# Designing a minibinder against a plant globin, one mutation at a time

The target is a globin domain-containing protein from Poaceae, the grass family; the sequence here may be one domain of it. Globins are compact, mostly helical proteins best known for holding a heme group.

Target sequence: MAFSEAQEELVLRSWKAMKPDSESIALKFFLRIFEIAPAAKPMFPFLRDAGEDAPLESHPKLKAHAVTVFVMACESATQLRKTGDVKVREATLRRLGATHVRAGVADAHFEVVKTALLDTIEGAVPEMWTPEMKAAWEEAYDQLAAAIKEEMKLAAAA

The binder is a 63-residue minibinder with three helices.

Starting binder sequence: PLSFSNYFLYYLLKRNIAIEYESGDKSLEEVYKEYQEIPKNYSEEIREILKQVYEDLKELYGQ

The predicted pose of the binder on its target:
Amino acid sequence: MAFSEAQEELVLRSWKAMKPDSESIALKFFLRIFEIAPAAKPMFPFLRDAGEDAPLESHPKLKAHAVTVFVMACESATQLRKTGDVKVREATLRRLGATHVRAGVADAHFEVVKTALLDTIEGAVPEMWTPEMKAAWEEAYDQLAAAIKEEMKLAAAA
Amino acid sequence: PLSFSNYFLYYLLKRNIAIEYESGDKSLEEVYKEYQEIPKNYSEEIREILKQVYEDLKELYGQ
């Protein structure tokens, strides 16, 4: 499905509001992932140094990683419509998928991240969180996830 | 072994850098250097991911 101009405007407006607080919001995003899927925590080797009783809220490596993932996801969402301006974008994504054949991820991981992302944005900008805003972020995430999954399928086939 | 979020970040960086490079305004190296200059992203783990993206894109584009 297409990511509309109206949906792009909603994503841009909400990202602009969140961007000054992106470090705090990004940390909440990752903490929400761990609430939904506690088994995800062992998948981050840099967290093993902290032990189970160390506060994640002040963990420097987690904070740096979370900020990068959250900001890149939001920036990618704001750029989704640019792919419609290049006739070869699908071919580019296929070539990108062929360059990394060992990525192993499950659809369940994408769903956990989706839930955590939507919950986090709702908490960060509740005054903006309309059904239309939710639908805009759902569509943006679904398109990003679909692109990544397509690349992963192509990599596995190679 | 990489976590899901490391793969997620790898694919996001790869996609964004490739799109910017294919616009034709900048060389692949120029786009890579711009991403290296983001101060909040200077953890060793993130730098390794960005470096892997750059090497993979060089191979993809025959550079």

The site is a largely greasy surface with polar edges. Target residues V69, M72, F110 and I148 offer hydrophobic contacts, while H65, S76 and E151 offer polar ones. In the starting design, the binder's helix 1 does most of the work: F4 and F8 sit on F110, L9 and L12 on M72, N16 hydrogen-bonds to S76, and K14 pairs with E151. Helices 2 and 3 add one contact each, Y35 on M72 and I46 on T68.

Everything below, structures and outcomes alike, is a likely but unverified prediction from a structural model. Nobody knows yet whether any of these designs really binds. Each design is compared with the current lead, which changes only when a design ranks above it.

## 1. L12F

This mutation swaps one hydrophobic residue for a larger, aromatic one in the middle of helix 1. It is predicted to be harmless, ranking level with the starting design, which stays the lead. L12 rests on the target's M72 and A73. F12 keeps both and also reaches S76, L144 and I148, but the binder's L9 loses M72 and Y7 loses H100. The likely reading is that the bigger ring gains about as much as its neighbors give up.

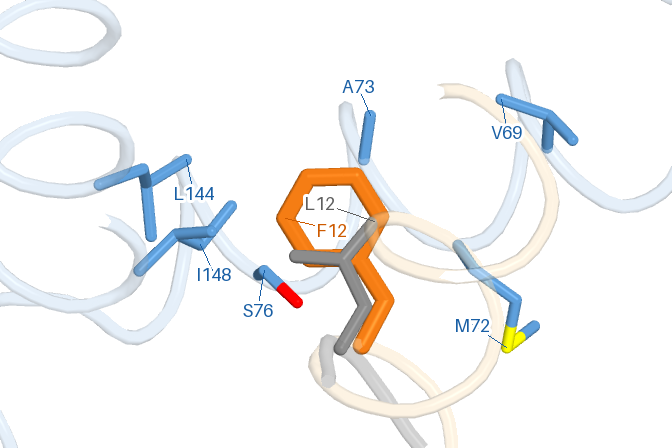
Close-up of L12F, with target residues V69, M72, A73, S76, L144 and I148. Only one of the repeated predictions is pictured each time, with dashes for its possible hydrogen bonds; some don't hold up in repeat predictions, and the text doesn't count them.

## 2. I46T

Position 46 is in helix 3, and here a greasy side chain becomes a smaller, polar one. The design ranks about the same as the current lead, so the lead is unchanged. I46 packs against the target's T68; T46 hydrogen-bonds to H65 instead. The pose moves, and the binder's S5 and Y7 lose contacts with H65, H100 and A103. Perhaps the new polar contact makes up for the lost hydrophobic one.

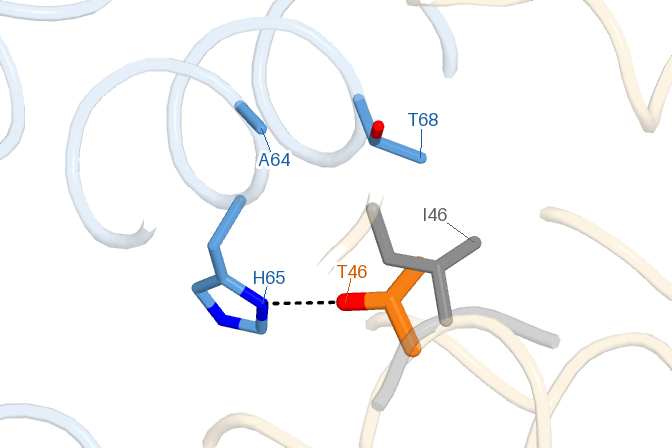
Close-up of I46T, with target residues A64, H65 and T68.

## 3. E45Q

Next door in helix 3, E45Q removes a negative charge while keeping nearly the same size. No real change is predicted, and the starting design remains the lead. E45 only grazes the target's F46 and H65, and Q45 does little more, adding a light touch on P45. The pose shifts, with Y7 trading H100 and A103 for I148 and E151. With so little contact here, the charge probably matters little.

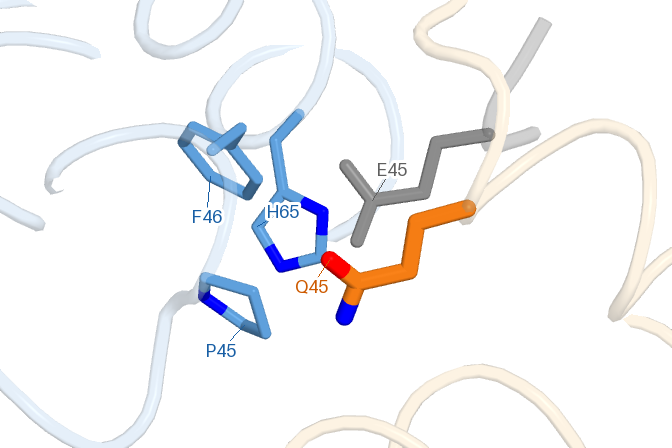
Close-up of E45Q, with target residues P45, F46 and H65.

## 4. R15V

R15V, toward the end of helix 1, replaces a long, charged side chain with a short, greasy one. It is predicted to bind neither better nor worse than the current lead, which stays. R15 makes only slight contact with the target's L80 and L144, whereas V15 settles on T83 and V88. Nearby, A18, I19 and E22 gain contacts, but Y7 loses H100 and A103. Those losses may offset the gains.

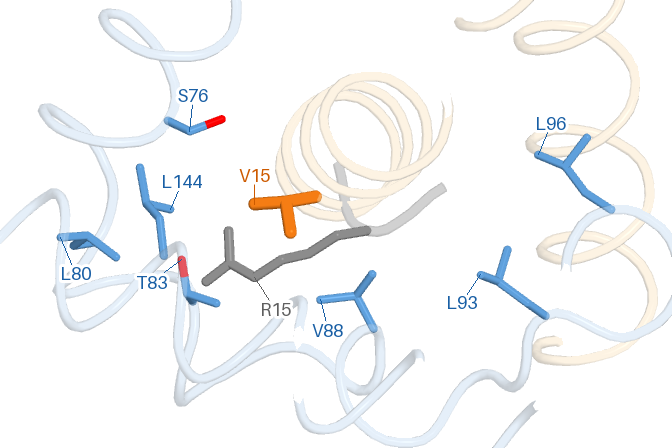
Close-up of R15V, with target residues S76, L80, T83, V88, L93, L96 and L144.

## 5. S43D

Position 43 lies in the loop before helix 3, and the mutation turns a small polar residue into an acid. This design ranks higher and becomes the current lead. S43 hardly meets the target, brushing A64. D43 lies against K61 and hydrogen-bonds to H65, while the binder's I46 also gains H65. S5 gives up its own contacts with H65, and F4 loses V105. A negative charge beside a lysine is a plausible reason for the gain.

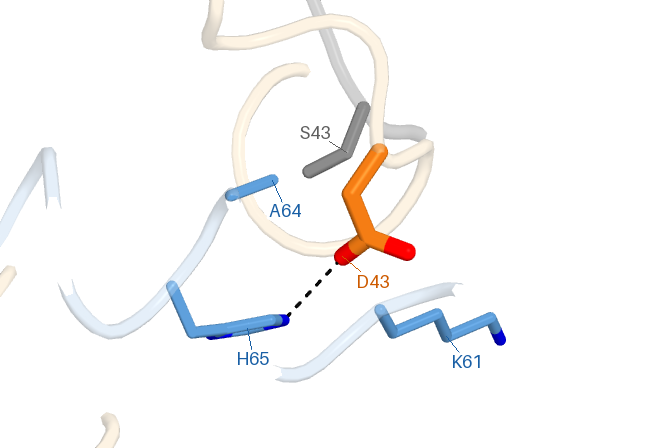
Close-up of S43D, with target residues K61, A64 and H65.

## 6. E45F

Position 45 comes up again, now with an aromatic ring in place of the acid. E45F is predicted to be harmful, so the S43D design stays in the lead. In that lead, E45 packs against the target's F46 and H65; F45 keeps F46 but loses H65. The pose shifts, and N16 drops its hydrogen bond to the backbone of M72, although F4, S5 and Y7 each gain a contact. A likely factor is that phenylalanine has no polar group to offer H65.

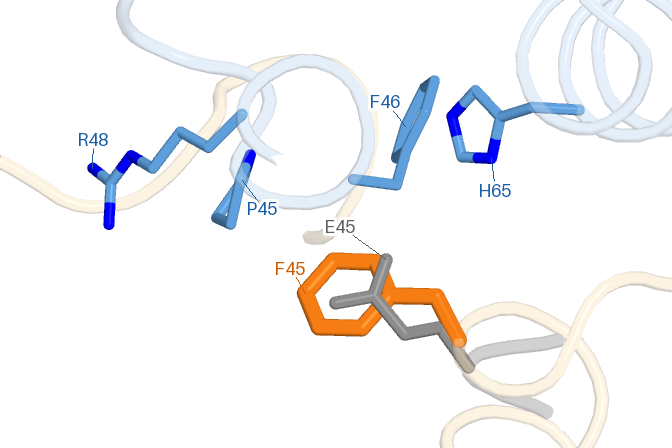
Close-up of E45F, with target residues P45, F46, R48 and H65.

## 7. Y7W, L9K and L12Q

Three mutations in helix 1 arrive together: one aromatic for another, a leucine for a lysine, and a leucine for a glutamine. The design ranks far lower, and the lead is kept. Before the change, Y7 touches the target's I148 and M152, L9 touches T68 and V69, and L12 touches M72 and A73. The model cannot place the new version reliably, so its contacts can't be read. Putting a charged and a polar side chain on a greasy surface is a reasonable suspect, but nothing here separates the three.

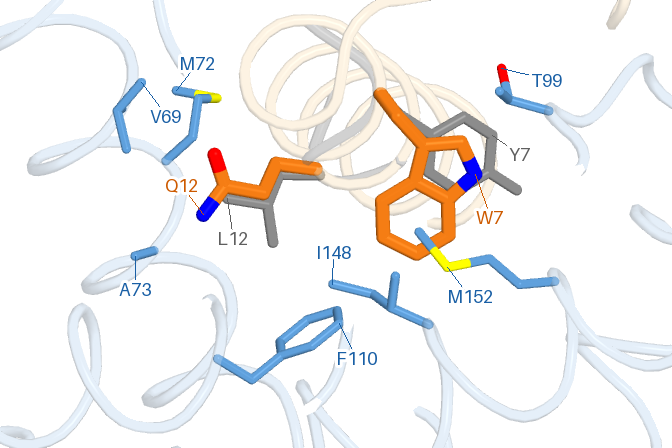
Close-up of Y7W and L12Q, laid onto the earlier design's pose, with target residues V69, M72, A73, T99, F110, I148 and M152.

## 8. F4L

At the start of helix 1, F4L trades an aromatic ring for a smaller hydrophobic side chain. The prediction is worse binding, and the current lead holds. F4 packs on the target's H109, F110 and V113; L4 keeps the first two but no longer reaches V113. The binder's F8 also loses V69. The simplest inference is that leucine is too small to fill the space the ring occupied.

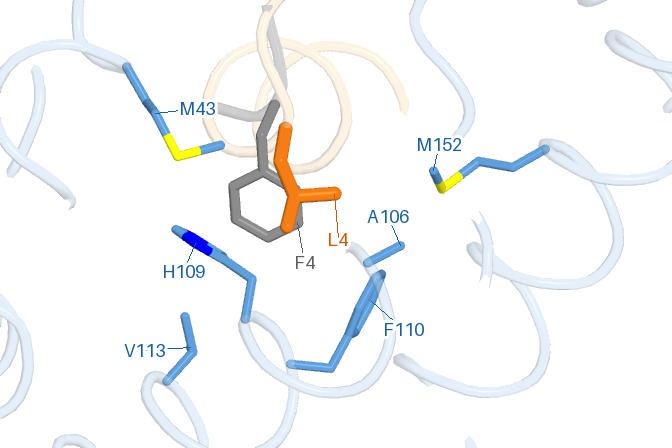
Close-up of F4L, with target residues M43, A106, H109, F110, V113 and M152.

## 9. L57A

L57A trims a large hydrophobic residue in helix 3 to a small one. It ranks level with the lead, which does not change. Neither L57 nor A57 has a steady contact with the target, and no other contact changes. That fits a position that takes little part in the interface.

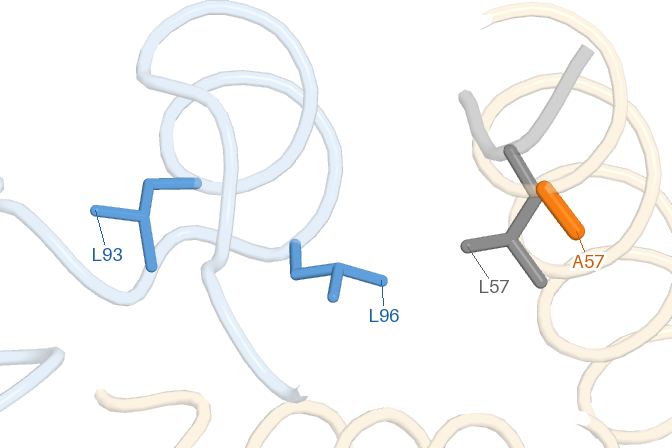
Close-up of L57A, with target residues L93 and L96.

## 10. Y7R, R15F and N16P

Helix 1 takes another three mutations at once: a tyrosine becomes arginine, an arginine becomes phenylalanine, and an asparagine becomes proline. Together they are predicted to be very harmful, and the lead stays put. In the lead, Y7 packs on the target's I148 and M152, R15 makes only light contacts, and N16 hydrogen-bonds to S76 and to the backbone of M72. The mutated design has no trustworthy pose. Proline tends to disrupt helices, which may contribute, but the three effects cannot be told apart.

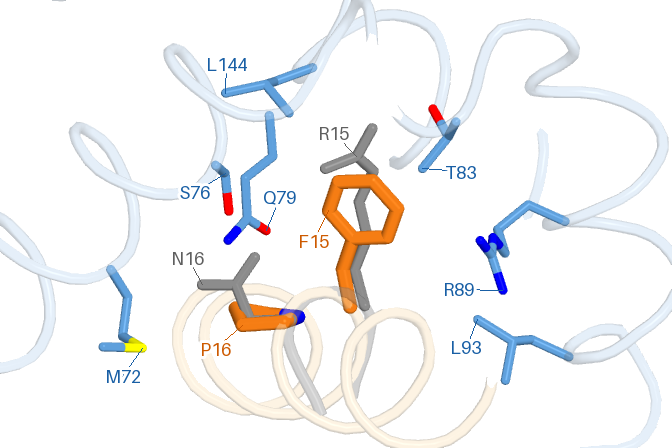
Close-up of R15F and N16P, laid onto the earlier design's pose, with target residues M72, S76, Q79, T83, R89, L93 and L144.

## 11. I38Y

Position 38 is in the loop after helix 2, where isoleucine now becomes tyrosine. This design is predicted to bind better and takes over as the current lead, carrying S43D along with it. I38 has no steady contact with the target. Y38 hydrogen-bonds to K19 and E75 and packs on V71 and M72, while its neighbor P39 gains V67. Tyrosine probably suits this mixed spot because it has both a greasy ring and a polar hydroxyl.

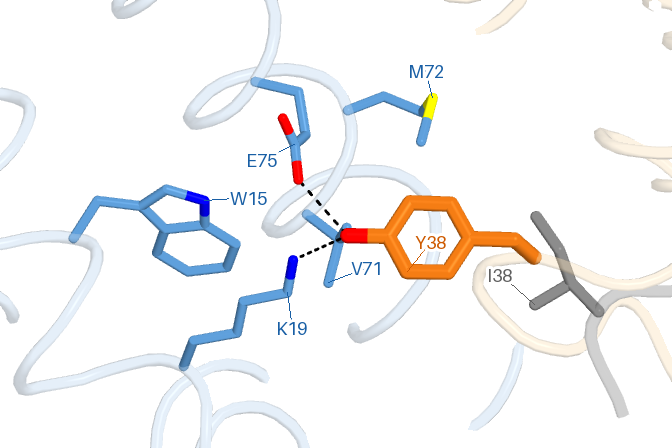
Close-up of I38Y, with target residues W15, K19, V71, M72 and E75.

## 12. I19V

I19V shortens a hydrophobic side chain near the end of helix 1. It is predicted to be harmless, and the I38Y design remains the lead. Both I19 and V19 pack on the target's Q79. The only other difference is that P39 loses V67. The two side chains are so alike that a similar ranking is no surprise.

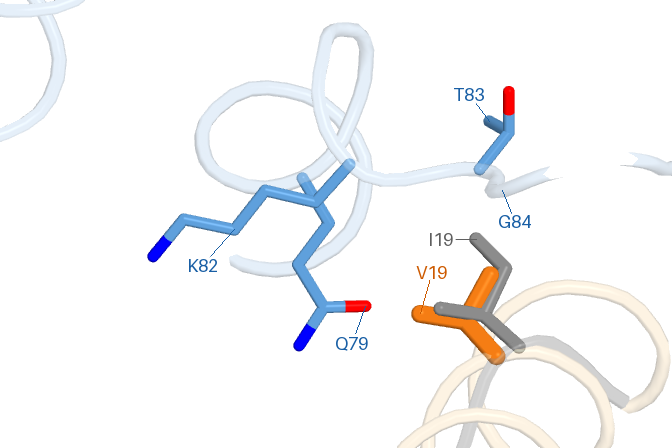
Close-up of I19V, with target residues Q79, K82, T83 and G84.

## 13. S3L

In the loop ahead of helix 1, S3L replaces a small polar residue with a larger, greasy one. It ranks below the current lead, which is kept. S3 touches only the target's P45, while L3 packs on M43, F44 and P45. Yet F4 loses M43, S5 loses its hydrogen bond to the backbone of M43, and Y7 loses its hydrogen bond to E151. The bulkier side chain seems to gain its contacts at its neighbors' expense.

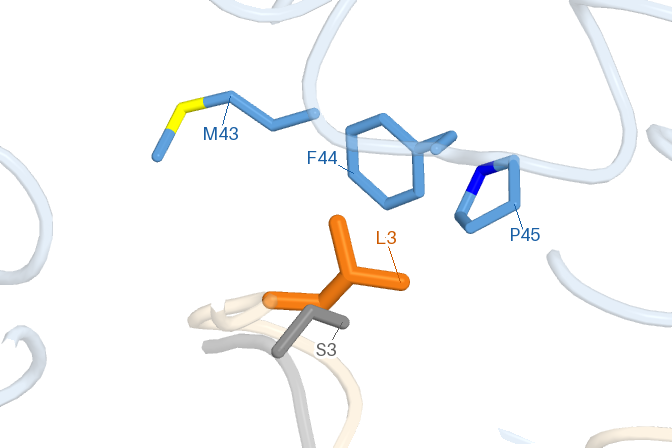
Close-up of S3L, with target residues M43, F44 and P45.

## 14. L2M, L13F and P39L

This design changes the leading loop (L2M), helix 1 (L13F) and the loop after helix 2 (P39L). It is predicted to bind worse, so the lead survives. M2 has no steady contact, and F13 keeps the target's M72 and adds T68. L39 only skims T68, where P39 had also packed on V67, V71 and M72. The loss around position 39 may be part of the problem, but this design alone cannot assign the blame.

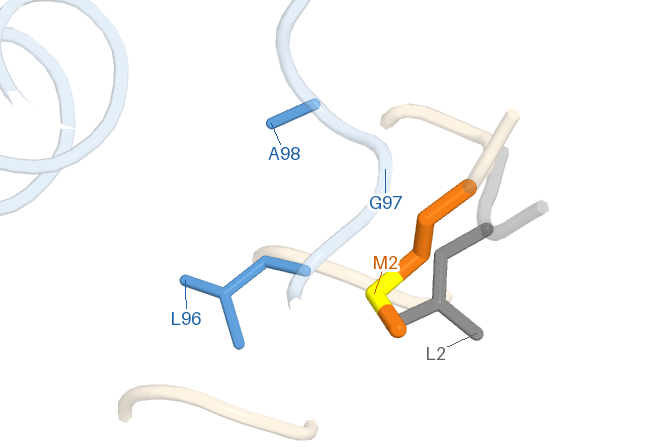
Close-up of L2M, with target residues L96, G97 and A98.

## 15. S5L, L13F and K14T

L13F returns with two other helix 1 mutations: S5L, polar to greasy, and K14T, charged to small and neutral. The trio ranks higher and becomes the current lead. S5 hydrogen-bonds to the backbone of the target's M43 and touches F44; L5 instead packs on F30, F44 and V69. F13 adds T68 to M72. T14 gives up K14's salt bridge with E151, keeps T92 and gains V88. More hydrophobic contact is a plausible reason, with the credit still shared among the three.

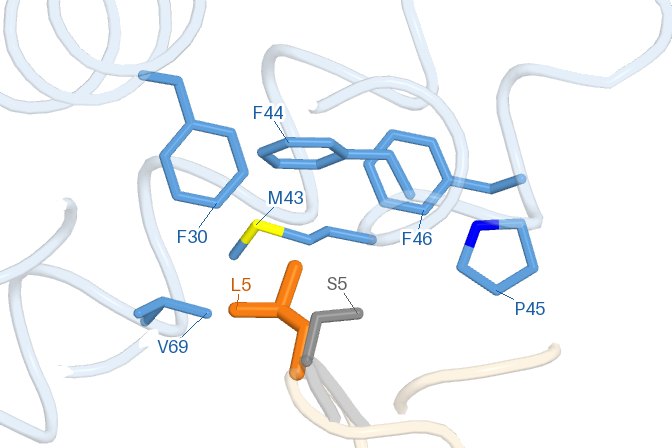
Close-up of S5L, with target residues F30, M43, F44, P45, F46 and V69.

## 16. L2M

L2M is now tried alone, a change between two flexible or branched hydrophobic side chains in the leading loop. It ranks about the same, and the lead is unchanged. L2 rests on the target's T99, while M2 turns to M43 and F44. Y38 gains a hydrogen bond from its backbone to T68, but S3, F8 and L9 each lose a contact. The gains and losses appear to balance.

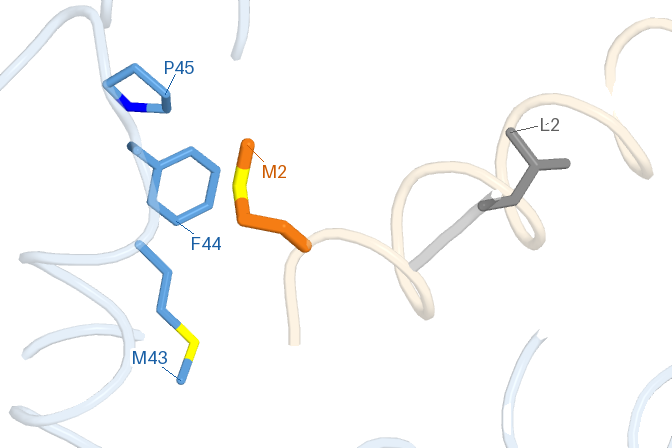
Close-up of L2M, with the old binder laid onto the new pose and target residues M43, F44 and P45.

## 17. T14K

T14K puts the original lysine back in helix 1, leaving S5L and L13F in place. It is predicted to be harmful, and the lead keeps T14. T14 packs on the target's V88 and T92. K14 forms a salt bridge with E151 and reaches L93, including a hydrogen bond to its backbone. Even so, the pose shifts, and Y7 loses its hydrogen bond to the backbone of T92. The contacts at position 14 alone don't explain the drop, but the result does suggest that K14T helped the lead.

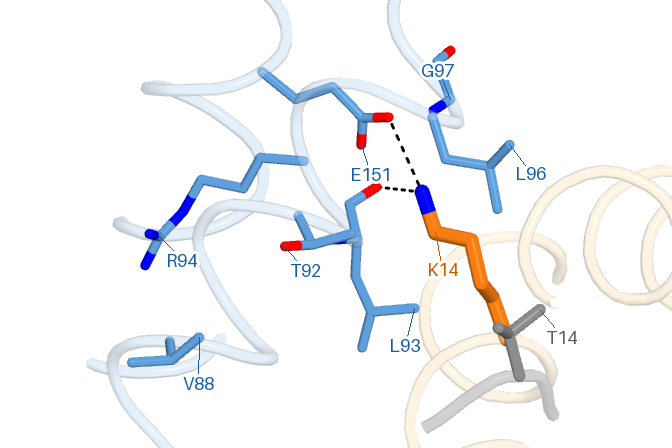
Close-up of T14K, with target residues V88, T92, L93, R94, L96, G97 and E151.

## 18. Y11N

In the middle of helix 1, Y11N swaps a large aromatic residue for a small polar one. The design ranks lower than the current lead, which stays as it is. Y11 packs on the target's T92, I148 and E151, but N11 keeps only I148. The pose also shifts, costing L2, S3 and Y7 a contact each. Losing the broad aromatic ring is the likeliest cause.

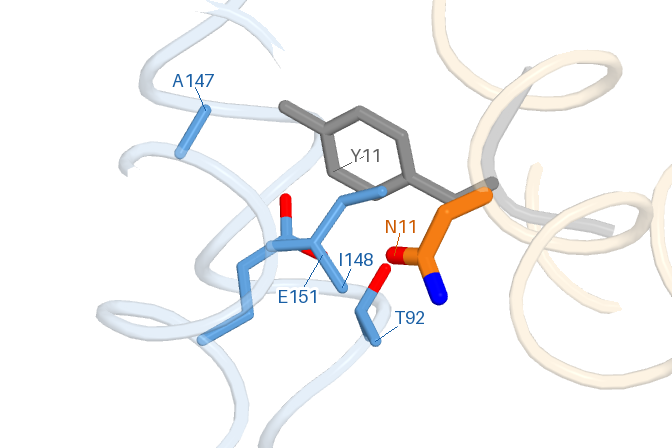
Close-up of Y11N, with target residues T92, A147, I148 and E151.

## 19. E59D

E59D, in helix 3, keeps the negative charge but shortens the side chain. It is predicted to make no real difference, so the lead is again retained. E59 forms a salt bridge with the target's R94, while D59 only just meets it. Elsewhere, R15 gains a hydrogen bond to the backbone of S76. The shorter reach probably weakens the pairing, but the ranking hardly registers it.

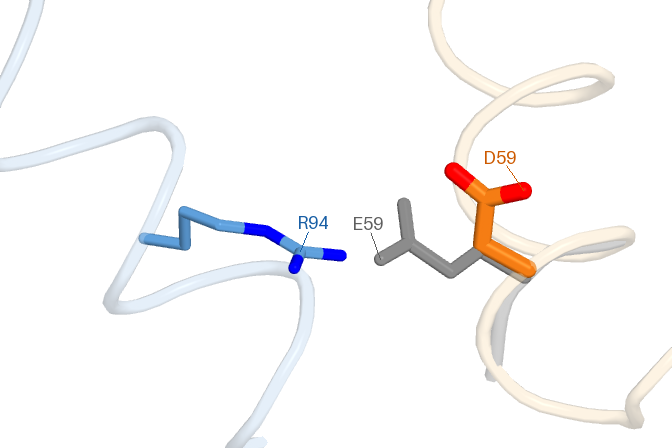
Close-up of E59D, with target residue R94.

## The final design and what this target wants

The best design is the one from section 15. It carries S5L, L13F, K14T, I38Y and S43D, and it ranks far above the starting design.

Final binder sequence: PLSFLNYFLYYLFTRNIAIEYESGDKSLEEVYKEYQEYPKNYDEEIREILKQVYEDLKELYGQ

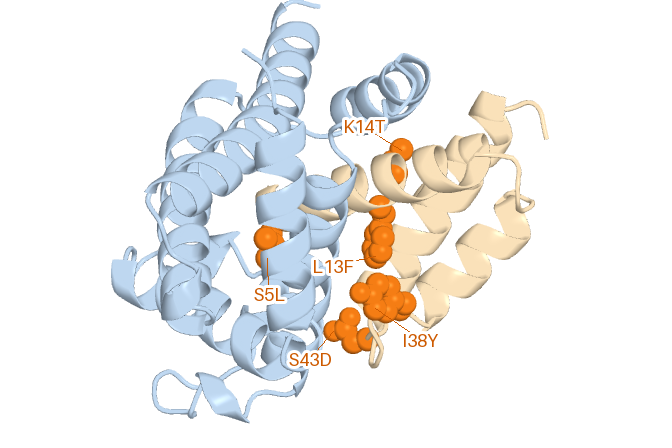
The whole final complex, with the target pale blue, the binder pale orange, and the side chains that differ from the start shown as orange spheres.

The predictions favor a helix 1 that lays a greasy, aromatic face on the target. Phenylalanine at position 4 and tyrosine at 11 both look worth keeping, since the smaller replacements tried there rank lower. Leucine fits at 9 and 12, and phenylalanine is also tolerated at 12. Leucine at 5 and phenylalanine at 13 belong to the best design, but neither was tested alone.

At 14, threonine is favored over lysine, even though lysine can pair with E151. At 3, small serine is favored over leucine: more contacts at one position do not guarantee a better design.

Around the edges, the chemistry turns polar. Tyrosine at 38 suits the spot near K19, V71 and E75, and aspartate at 43 suits the one near K61 and H65. Position 45 accepts glutamate or glutamine but not phenylalanine. In the final design, D56 and E59 pair with R95 and R94, though shortening E59 costs little.

The predictions warn most strongly against the two triple mutations in helix 1. Charged or polar residues at 7, 9 and 12, and proline at 16, are sensible things to avoid, though none was tested singly. Positions 2, 19 and 57 look forgiving of the changes tried, so they are poor places to expect large gains from similar swaps.